Client: The site on this CinA family protein from Treponema phagedenis mixes charged side chains with exposed tyrosine and proline rings. An antibody Fv has to make up for the water it strips from the charges while fitting against the rings.

The target, possibly a single domain, is: MMTNAEKVFKALKRQNKMLITAESLTGGLIAEKITEISGASDVLWGAFVVYNPEAKQKLLGISSSFLKTYGIVSEETAKKMAENALKKIGDCNKKLAYAIGITGIAGPTGGTPDTPVGTVCIGIAEKAGDTIIVKTKIEVFSGSRNEIREKAAETALSLLSKYLTEKK

The starting Fv is: VH: EVQLQQPGPVLVKPGASVRMSCKASGYAYPTPASNWVKQSHGKSLEWIGIISLFIGDAKYNQKFKGKATLTVDTSSSTAYMELNSLTSEDSAVYYCTRSPITPFGSFTLDYWGQGTSVTVSS VL: DVVLTQTPLSLPVNIGDQASISCKSTKSLLYGNGKSYLDWYLQKPGQSPQLLIYLASNRESGVPDRFSGSGSGTDFTLKISRVEAEDLGVYYCFQRVYDRTFGSGTKLEIK

Predicted structure:
């Protein structure tokens, strides 16, 4: 049975398209899972690890006012992370068409009633001509810090796999 | 300054639906979320639900699922609430109110519209 | 299913009096981060509610310092050190741990 990363790899390779990730709580796990596959350079353009709020500003151009308004962990911020990862690269690679943005609270602390520990927000972005289409998802995972990070990365890959196959 | 503009009083018949608007203006930043609150005459306040003005996702008080539908027009910063299958128990003032952080953050209700009075009468 | 019970339901006062309003929650509003997610609103006659206090004890911008909030967990108090005419109306507590719930209300009115 294929892993979610393998499903994403094969779908991207079939389309001759590439992925960029913008990762916070997962620390690069999404990109790492793709790079375990031989030939990953055909489908993975690169990744931003934007762990600190300042990194989101400096590397992805997400303003402090945006983060103050929408929070560091929100579907809105996951959407902006995915959008801005694609915008940052622009048209220099015609194959780059998809991004994942992911932010959340791995714990064991840092939660609030509306964003408890285990809250993870995922954005799946696609370049569509001169616009970017984004779908978002929010999940609340249980488990230890690293279990939450792992579930987050796997869920992001699963969502992207479904997105890629439902288009074709 | 932030202003939440709601329509004036409406009179509707039992069994009908009503749709009311809440338009945000005068704020430098996008209004992130709009809440809706019911106040029946002589009674306390009831939270109905919240909708994100950025992504359009809504969360409802279980009591109002099936009764209220929240939608948004992100281009005009306008939130809407529709109440269906109206009865006399739906007669109330309905407020929209802002949350400065989205539904999945820590929220107060920091700005309120003037309310829309709905009267359900034969 | 959180219920917020306010006492008293009606609080007659003279201008200049000290006033105290209680809010009790059927479940703890103290979250793992050490904060109690309980706010206070005032609805003056003929007006929309307005935020006074958030997270049990923090005054909203522009709220006079004669208003103070205290308490944690299940028991909360709003105090007005010297009541002024503009303070009259209905006070509501509001919790935001288990969805959103308003308290029963306390009407502050002239004796």
């Amino acid at each position: 049975m294929m892993t979610n990363a393998e499903k994403v790899f094969k779908a991207l390779k079939r389309q001759n398209k590439m992925l960029i990730t913008a990762e916070s709580l997962t620390g690069g796990l999404i990109a790492e899972k793709i790079t375990e596959i031989s030939g990953a350079s055909d489908v993975l353009w690169g990744a931003f690890v934007v762990y600190n709020p300042e990194a989101k500003q400096k590397l992805l151009g997400i303003s402090s006012s945006f983060l103050k308004t929408y929070g560091i962990v929100s579907e809105e911020t996951a959407k902006k992370m995915a959008e801005n990862a694609l915008k940052k690269i622009g048209d220099c690679n015609k194959k780059l068409a998809y991004a994942i943005g992911i932010t959340g609270i791995a714990g064991p602390t840092g939660g609030t009633p509306d964003t408890p520990v285990g809250t993870v927000c995922i954005g799946i972005a696609e370049k569509a001509g001169d616009t970017i289409i984004v779908k978002t998802k929010i999940e609340v995972f249980s488990g230890s810090r690293n279990e939450i990070r792992e579930k987050a990365a796997e869920t992001a890959l699963s969502l992207l796999s479904k997105y890629l196959t439902e288009k074709k | 300054e932030v202003q939440l503009q709601q329509p004036g009083p409406v009179l509707v018949k039992p069994g009908a639906s009503v749709r009311m608007s809440c338009k945000a203006s005068g704020y430098a930043y996008p209004t992130p979320a709009s809440n809706w609150v019911k106040q029946s005459h002589g009674k306390s306040l009831e939270w109905i639900g919240i909708i994100s003005l950025f992504i359009g996702d809504a969360k409802y008080n279980q009591k109002f699922k099936g009764k209220a539908t929240l939608t948004v027009d992100t281009s005009s910063s306008t939130a809407y609430m529709e109440l269906n299958s109206l009865t006399s128990e739906d007669s109330a003032v309905y407020y929209c109110t802002r949350s400065p952080i989205t539904p999945f953050g820590s929220f107060t209700l920091d700005y309120w519209g003037q309310g829309t009075s709905v009267t359900v009468s034969s | 299913d959180v219920v917020l019970t306010q006492t008293p339901l009606s609080l007659p006062v003279n201008i200049g009096d000290q006033a105290s309003i209680s809010c009790k929650s059927t479940k703890s509003l103290l979250y793992g981060n050490g904060k109690s997610y309980l706010d206070w609103y005032l609805q003056k006659p003929g007006q929309s509610p307005q935020l006074l206090i958030y997270l049990a004890s923090n005054r909203e911008s522009g709220v006079p310092d004669r208003f103070s909030g205290s308490g944690s967990g299940t028991d909360f108090t709003l105090k007005i050190s010297r009541v002024e005419a503009e303070d009259l109306g209905v006070y509501y507590c509001f919790q935001r741990v288990y969805d959103r719930t308003f308290g029963s209300g306390t009407k502050l009115e002239i004796k």

Consultant: The structures, and every call on whether binding rises, falls or holds, are computed rather than measured. Numbering is sequential along each chain, and antibody residues are marked heavy or light. Each candidate is compared with the reference, the leading design so far.

Client: What's the verdict on heavy F54T?

Consultant: Very unfavourable, with much weaker predicted binding. The phenylalanine in CDR-H2 rests against target F66, Y70, E76 and K79. With threonine, no reliable pose emerges, suggesting that the starting design depends on that ring.

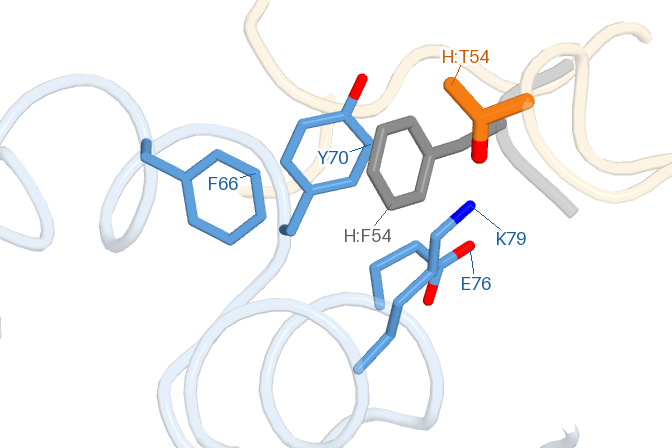
Heavy F54T overlaid on the reference pose near target F66, Y70, E76 and K79, with the old side chain gray, the new one orange and the target blue. In every panel, a dashed line is a polar contact in that particular model; the description keeps to bonds found in a majority of the models.

Client: Before I put light Y31P on the order sheet, does it hurt binding?

Consultant: Yes, predicted binding suffers badly. This CDR-L1 tyrosine lies along the target loop at G111, T112 and P113 and hydrogen-bonds to the T112 backbone. Proline has neither its reach nor a hydrogen-bond donor, which may be why the pose becomes uncertain.

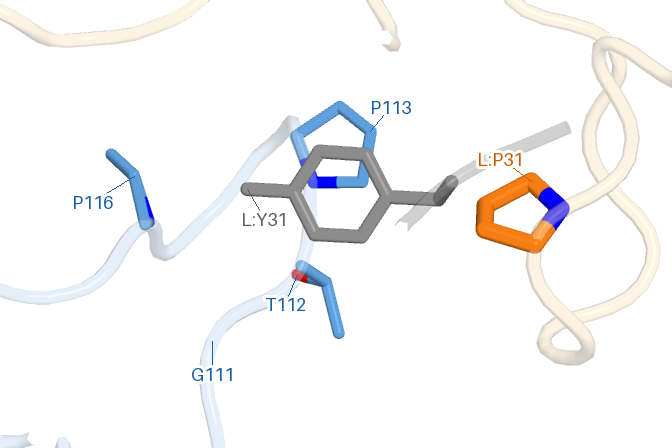
Light Y31P beside target G111, T112, P113 and P116.

Client: If light R100H were adopted, would it be worth keeping?

Consultant: No, predicted binding declines sharply. The CDR-L3 arginine forms a salt bridge with target D114, and the candidate has no dependable pose. Histidine is shorter and mostly uncharged, so it probably cannot sustain that pairing.

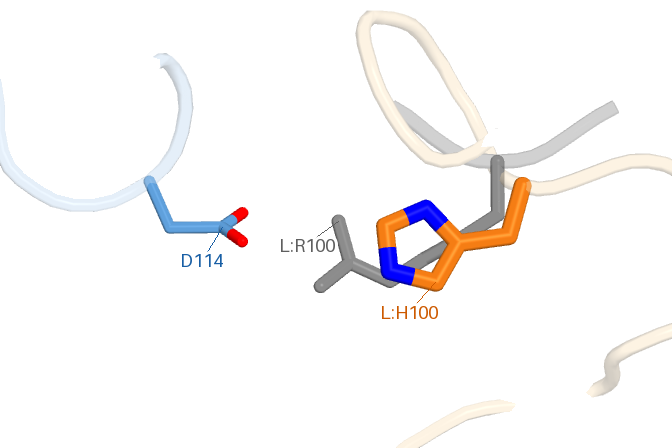
Light R100H beside target D114.

Client: What's the verdict on heavy F104Y with light Y31D, Y37H and R96Y?

Consultant: Strongly unfavourable in the prediction. In the reference, heavy F104 has no steady contact, light R96 grazes target P113, and both light tyrosines press against that proline. No convincing pose remains. Losing the tyrosines is a plausible cause, but no mutation is isolated.

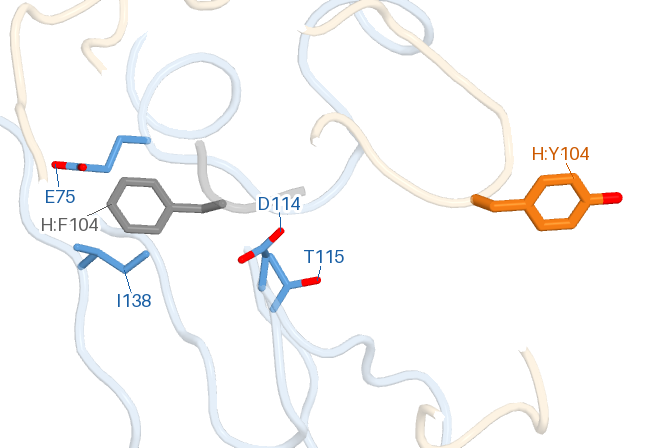
Heavy F104Y overlaid on the reference pose near target E75, D114, T115 and I138.

Client: Before I order heavy D57R, does it hurt binding?

Consultant: No, it is predicted to help. The CDR-H2 aspartate sits close to target E75, like charge against like. Arginine turns that likely repulsion into a salt bridge, although heavy F54 loses touch with target F66. This candidate becomes the reference.

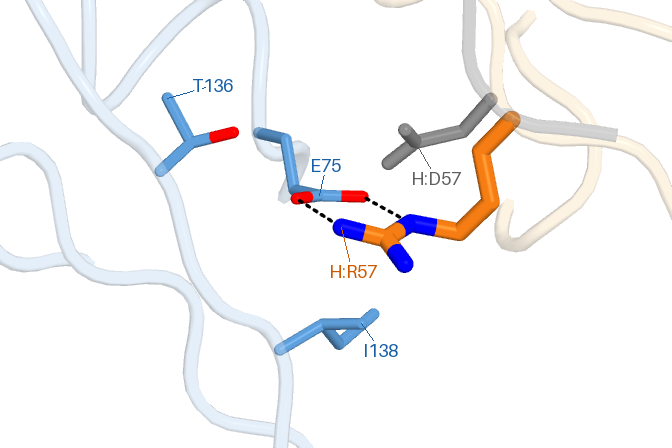
Heavy D57R with target E75, T136 and I138.

Client: Would heavy P32Y be worth keeping?

Consultant: No, modelled binding declines. The CDR-H1 proline sits against target T69 and Y70 at a helix end, whereas tyrosine finds no steady partner. Heavy T31, T102 and P103 gain contacts with target Y70, T69 and G71 respectively, while heavy Y29 leaves target S65. The compact ring seems the better fit.

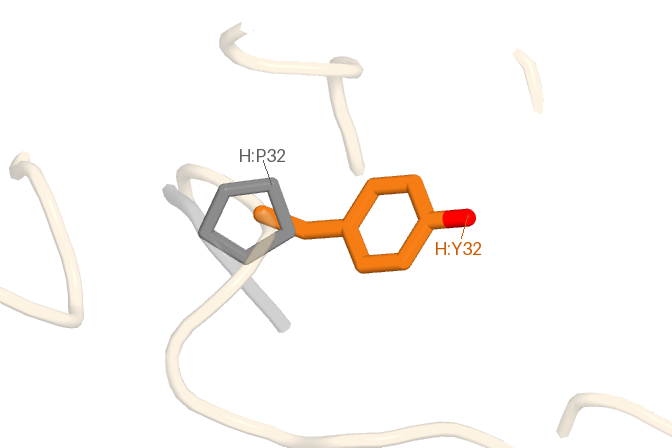
Heavy P32Y, with the reference overlaid on the new pose and no target residue near enough to draw.

Client: What's the verdict on light Y37D?

Consultant: Unfavourable, with far weaker computed binding. The CDR-L1 tyrosine leans on target P113, and aspartate yields no trustworthy pose. Aromatic faces pair well with proline rings, and a short, charged side chain is probably a poor substitute.

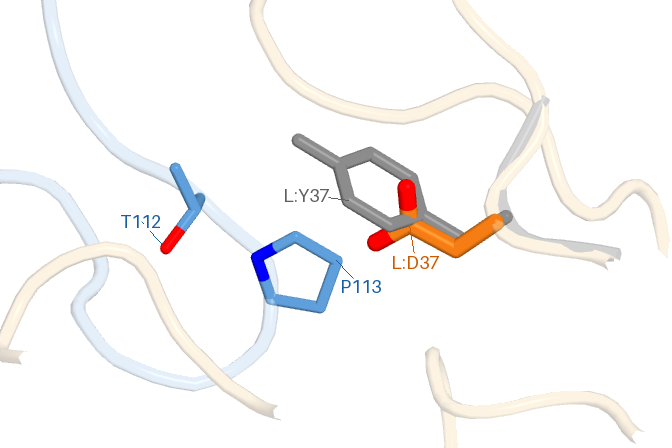
Light Y37D overlaid on the reference pose near target T112 and P113.

Client: Before I order heavy R57P with heavy P103L, do they hurt binding?

Consultant: Yes, severely, by prediction. Proline gives up the salt bridge to target E75. The CDR-H3 leucine reaches target L67 and I72, where the old proline had no steady contact, and heavy Y29 moves from target S65 to Y70. However, heavy P32 loses target Y70, and heavy S52 loses its hydrogen bond to target E76. The new nonpolar contacts apparently cannot cover these losses, though the blame cannot be divided.

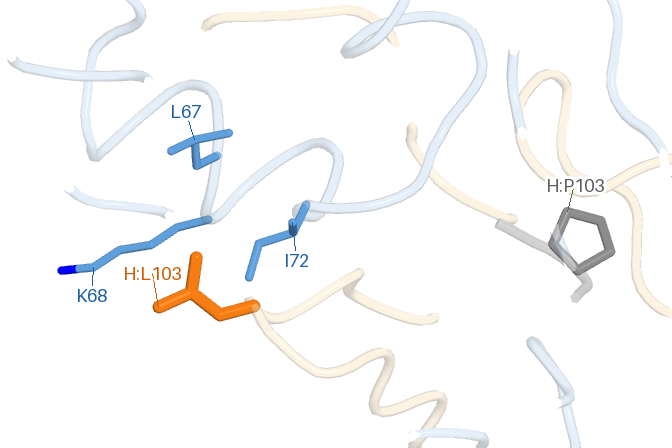
Heavy P103L near target L67, K68 and I72, with the reference overlaid on the new pose.

Client: Would heavy F54T be worth keeping on the current reference?

Consultant: Yes, predicted binding improves, and it carries forward. Threonine only brushes target Y70, E76 and K79, which phenylalanine lay against, and heavy Y29 loses target S65. Those contacts do not explain a gain. The only difference from the earlier attempt is heavy R57, so perhaps its salt bridge anchors the loop and makes the ring dispensable.

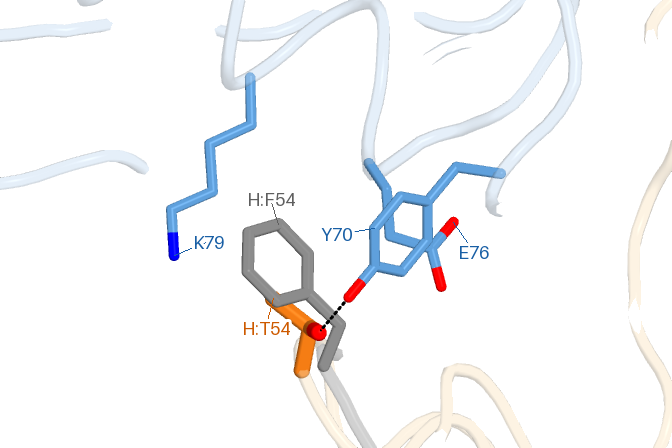
Heavy F54T with target Y70, E76 and K79.

Client: What's the verdict on heavy I101L with light R100K?

Consultant: Favourable: modelled binding improves, and both join the reference. In CDR-H3, isoleucine's contact with target T69 gives way to leucine's faint touch on T69, Y70 and G71. Lysine keeps the salt bridge to target D114, consistent with a long cation being what matters there. Neither change clearly accounts for the gain.

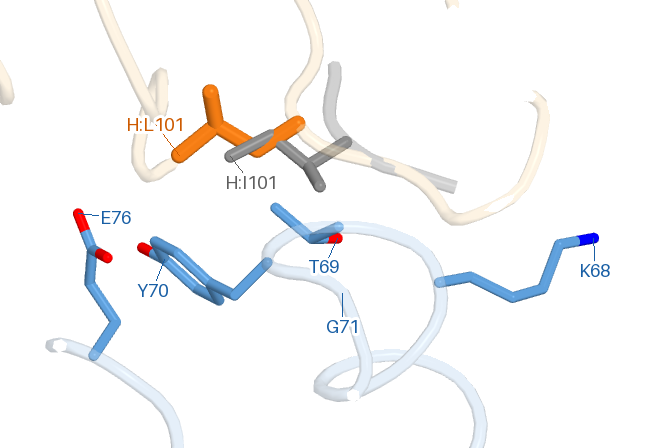
Heavy I101L near target K68, T69, Y70, G71 and E76.

Client: Before I order heavy A33K, does it hurt binding?

Consultant: No, it is essentially neutral in the prediction, so the reference stands. The CDR-H1 alanine has no steady contact, while lysine forms a salt bridge with target E76. The cost of shedding water may cancel the attraction.

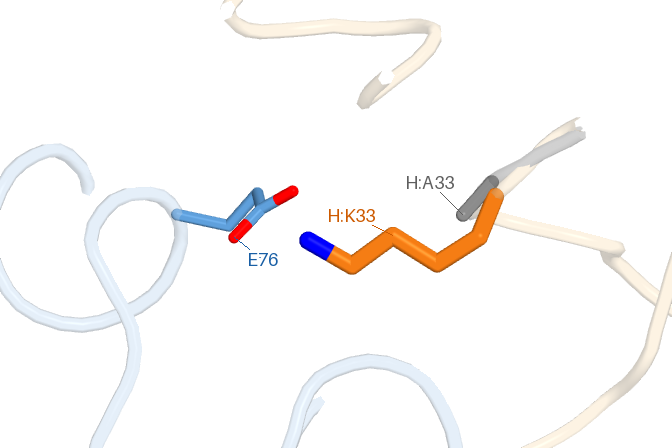
Heavy A33K beside target E76.

Client: Would light Y37M be worth keeping?

Consultant: No, expected binding falls steeply. The tyrosine's contact with target P113 gives way to an unresolved pose. Since methionine fares as poorly as aspartate, being nonpolar seems insufficient, and the flat ring probably matters.

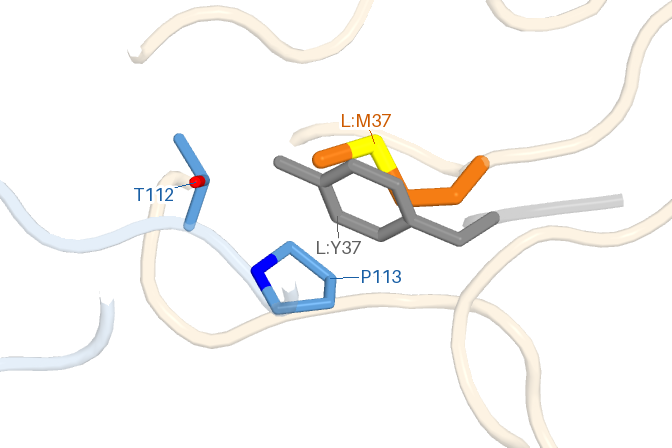
Light Y37M beside target T112 and P113.

Client: What's the verdict on heavy A28I, S52N, P103E and S106D together?

Consultant: Favourable, with stronger predicted binding, and all four enter the reference. Asparagine in CDR-H2 preserves serine's hydrogen bond to target E76. The other three positions have no steady contact before or after. Heavy P30 gains target T69, while heavy F107 leaves target D114. These shifts offer no clear explanation, and no single mutation can take credit.

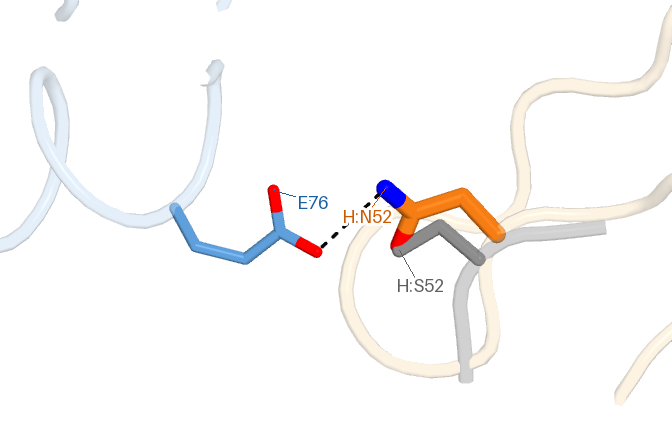
Heavy S52N beside target E76.

Client: Before I order heavy I55T with heavy A58I, do they hurt binding?

Consultant: Yes, predicted binding suffers greatly. The CDR-H2 isoleucine spans target E75 and E76, but threonine keeps only E75. Heavy position 58 has no steady contact either way. Heavy R57 loses a hydrogen bond to the target T136 backbone. Heavy P30 trades packing against target T69 for a backbone hydrogen bond to Y70, and heavy Y29 gains target S65 and T69. A loosened CDR-H2 may be responsible, through either mutation.

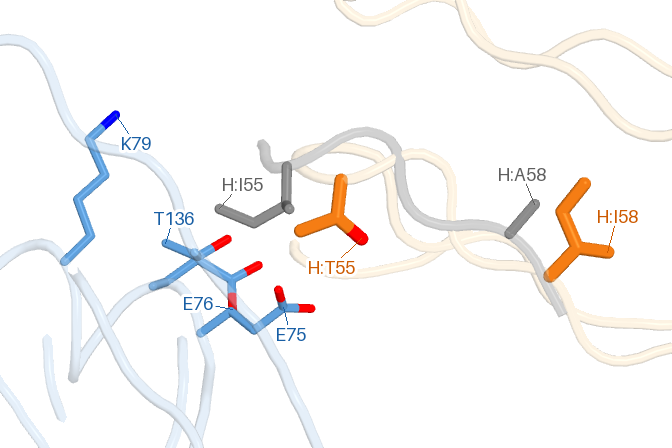
Heavy I55T and A58I with target E75, E76, K79 and T136.

Client: Which design comes out best overall?

Consultant: The one carrying heavy A28I, S52N, F54T, D57R, I101L, P103E and S106D with light R100K. It has a confidently modelled interface and far better predicted binding than the start.

Its sequence is: VH: EVQLQQPGPVLVKPGASVRMSCKASGYIYPTPASNWVKQSHGKSLEWIGIINLTIGRAKYNQKFKGKATLTVDTSSSTAYMELNSLTSEDSAVYYCTRSPLTEFGDFTLDYWGQGTSVTVSS VL: DVVLTQTPLSLPVNIGDQASISCKSTKSLLYGNGKSYLDWYLQKPGQSPQLLIYLASNRESGVPDRFSGSGSGTDFTLKISRVEAEDLGVYYCFQRVYDKTFGSGTKLEIK

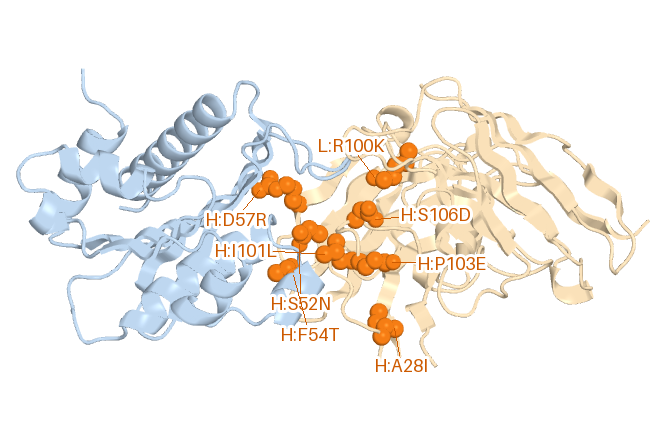
The final complex, with the target pale blue, the antibody pale orange and side chains that differ from the start as orange spheres.

Client: So what does this target want from a binder?

Consultant: At the target loop, the predictions favour tyrosines at light 31 and 37 against P113, and lysine or arginine at light 100 for D114. At the acidic helix, they favour heavy R57 pairing with target E75 and reaching T136 and I138, a hydrogen-bond donor at heavy 52 for E76, and heavy I55 across both glutamates. Compact heavy P32 suits target T69 and Y70, with heavy P30 alongside.

They argue against an acid facing target E75, histidine at light 100, bulk at heavy 32 and replacing either light tyrosine. Threonine at heavy 54 is favoured only with heavy R57 present, and an added salt bridge to target E76 brings no predicted benefit.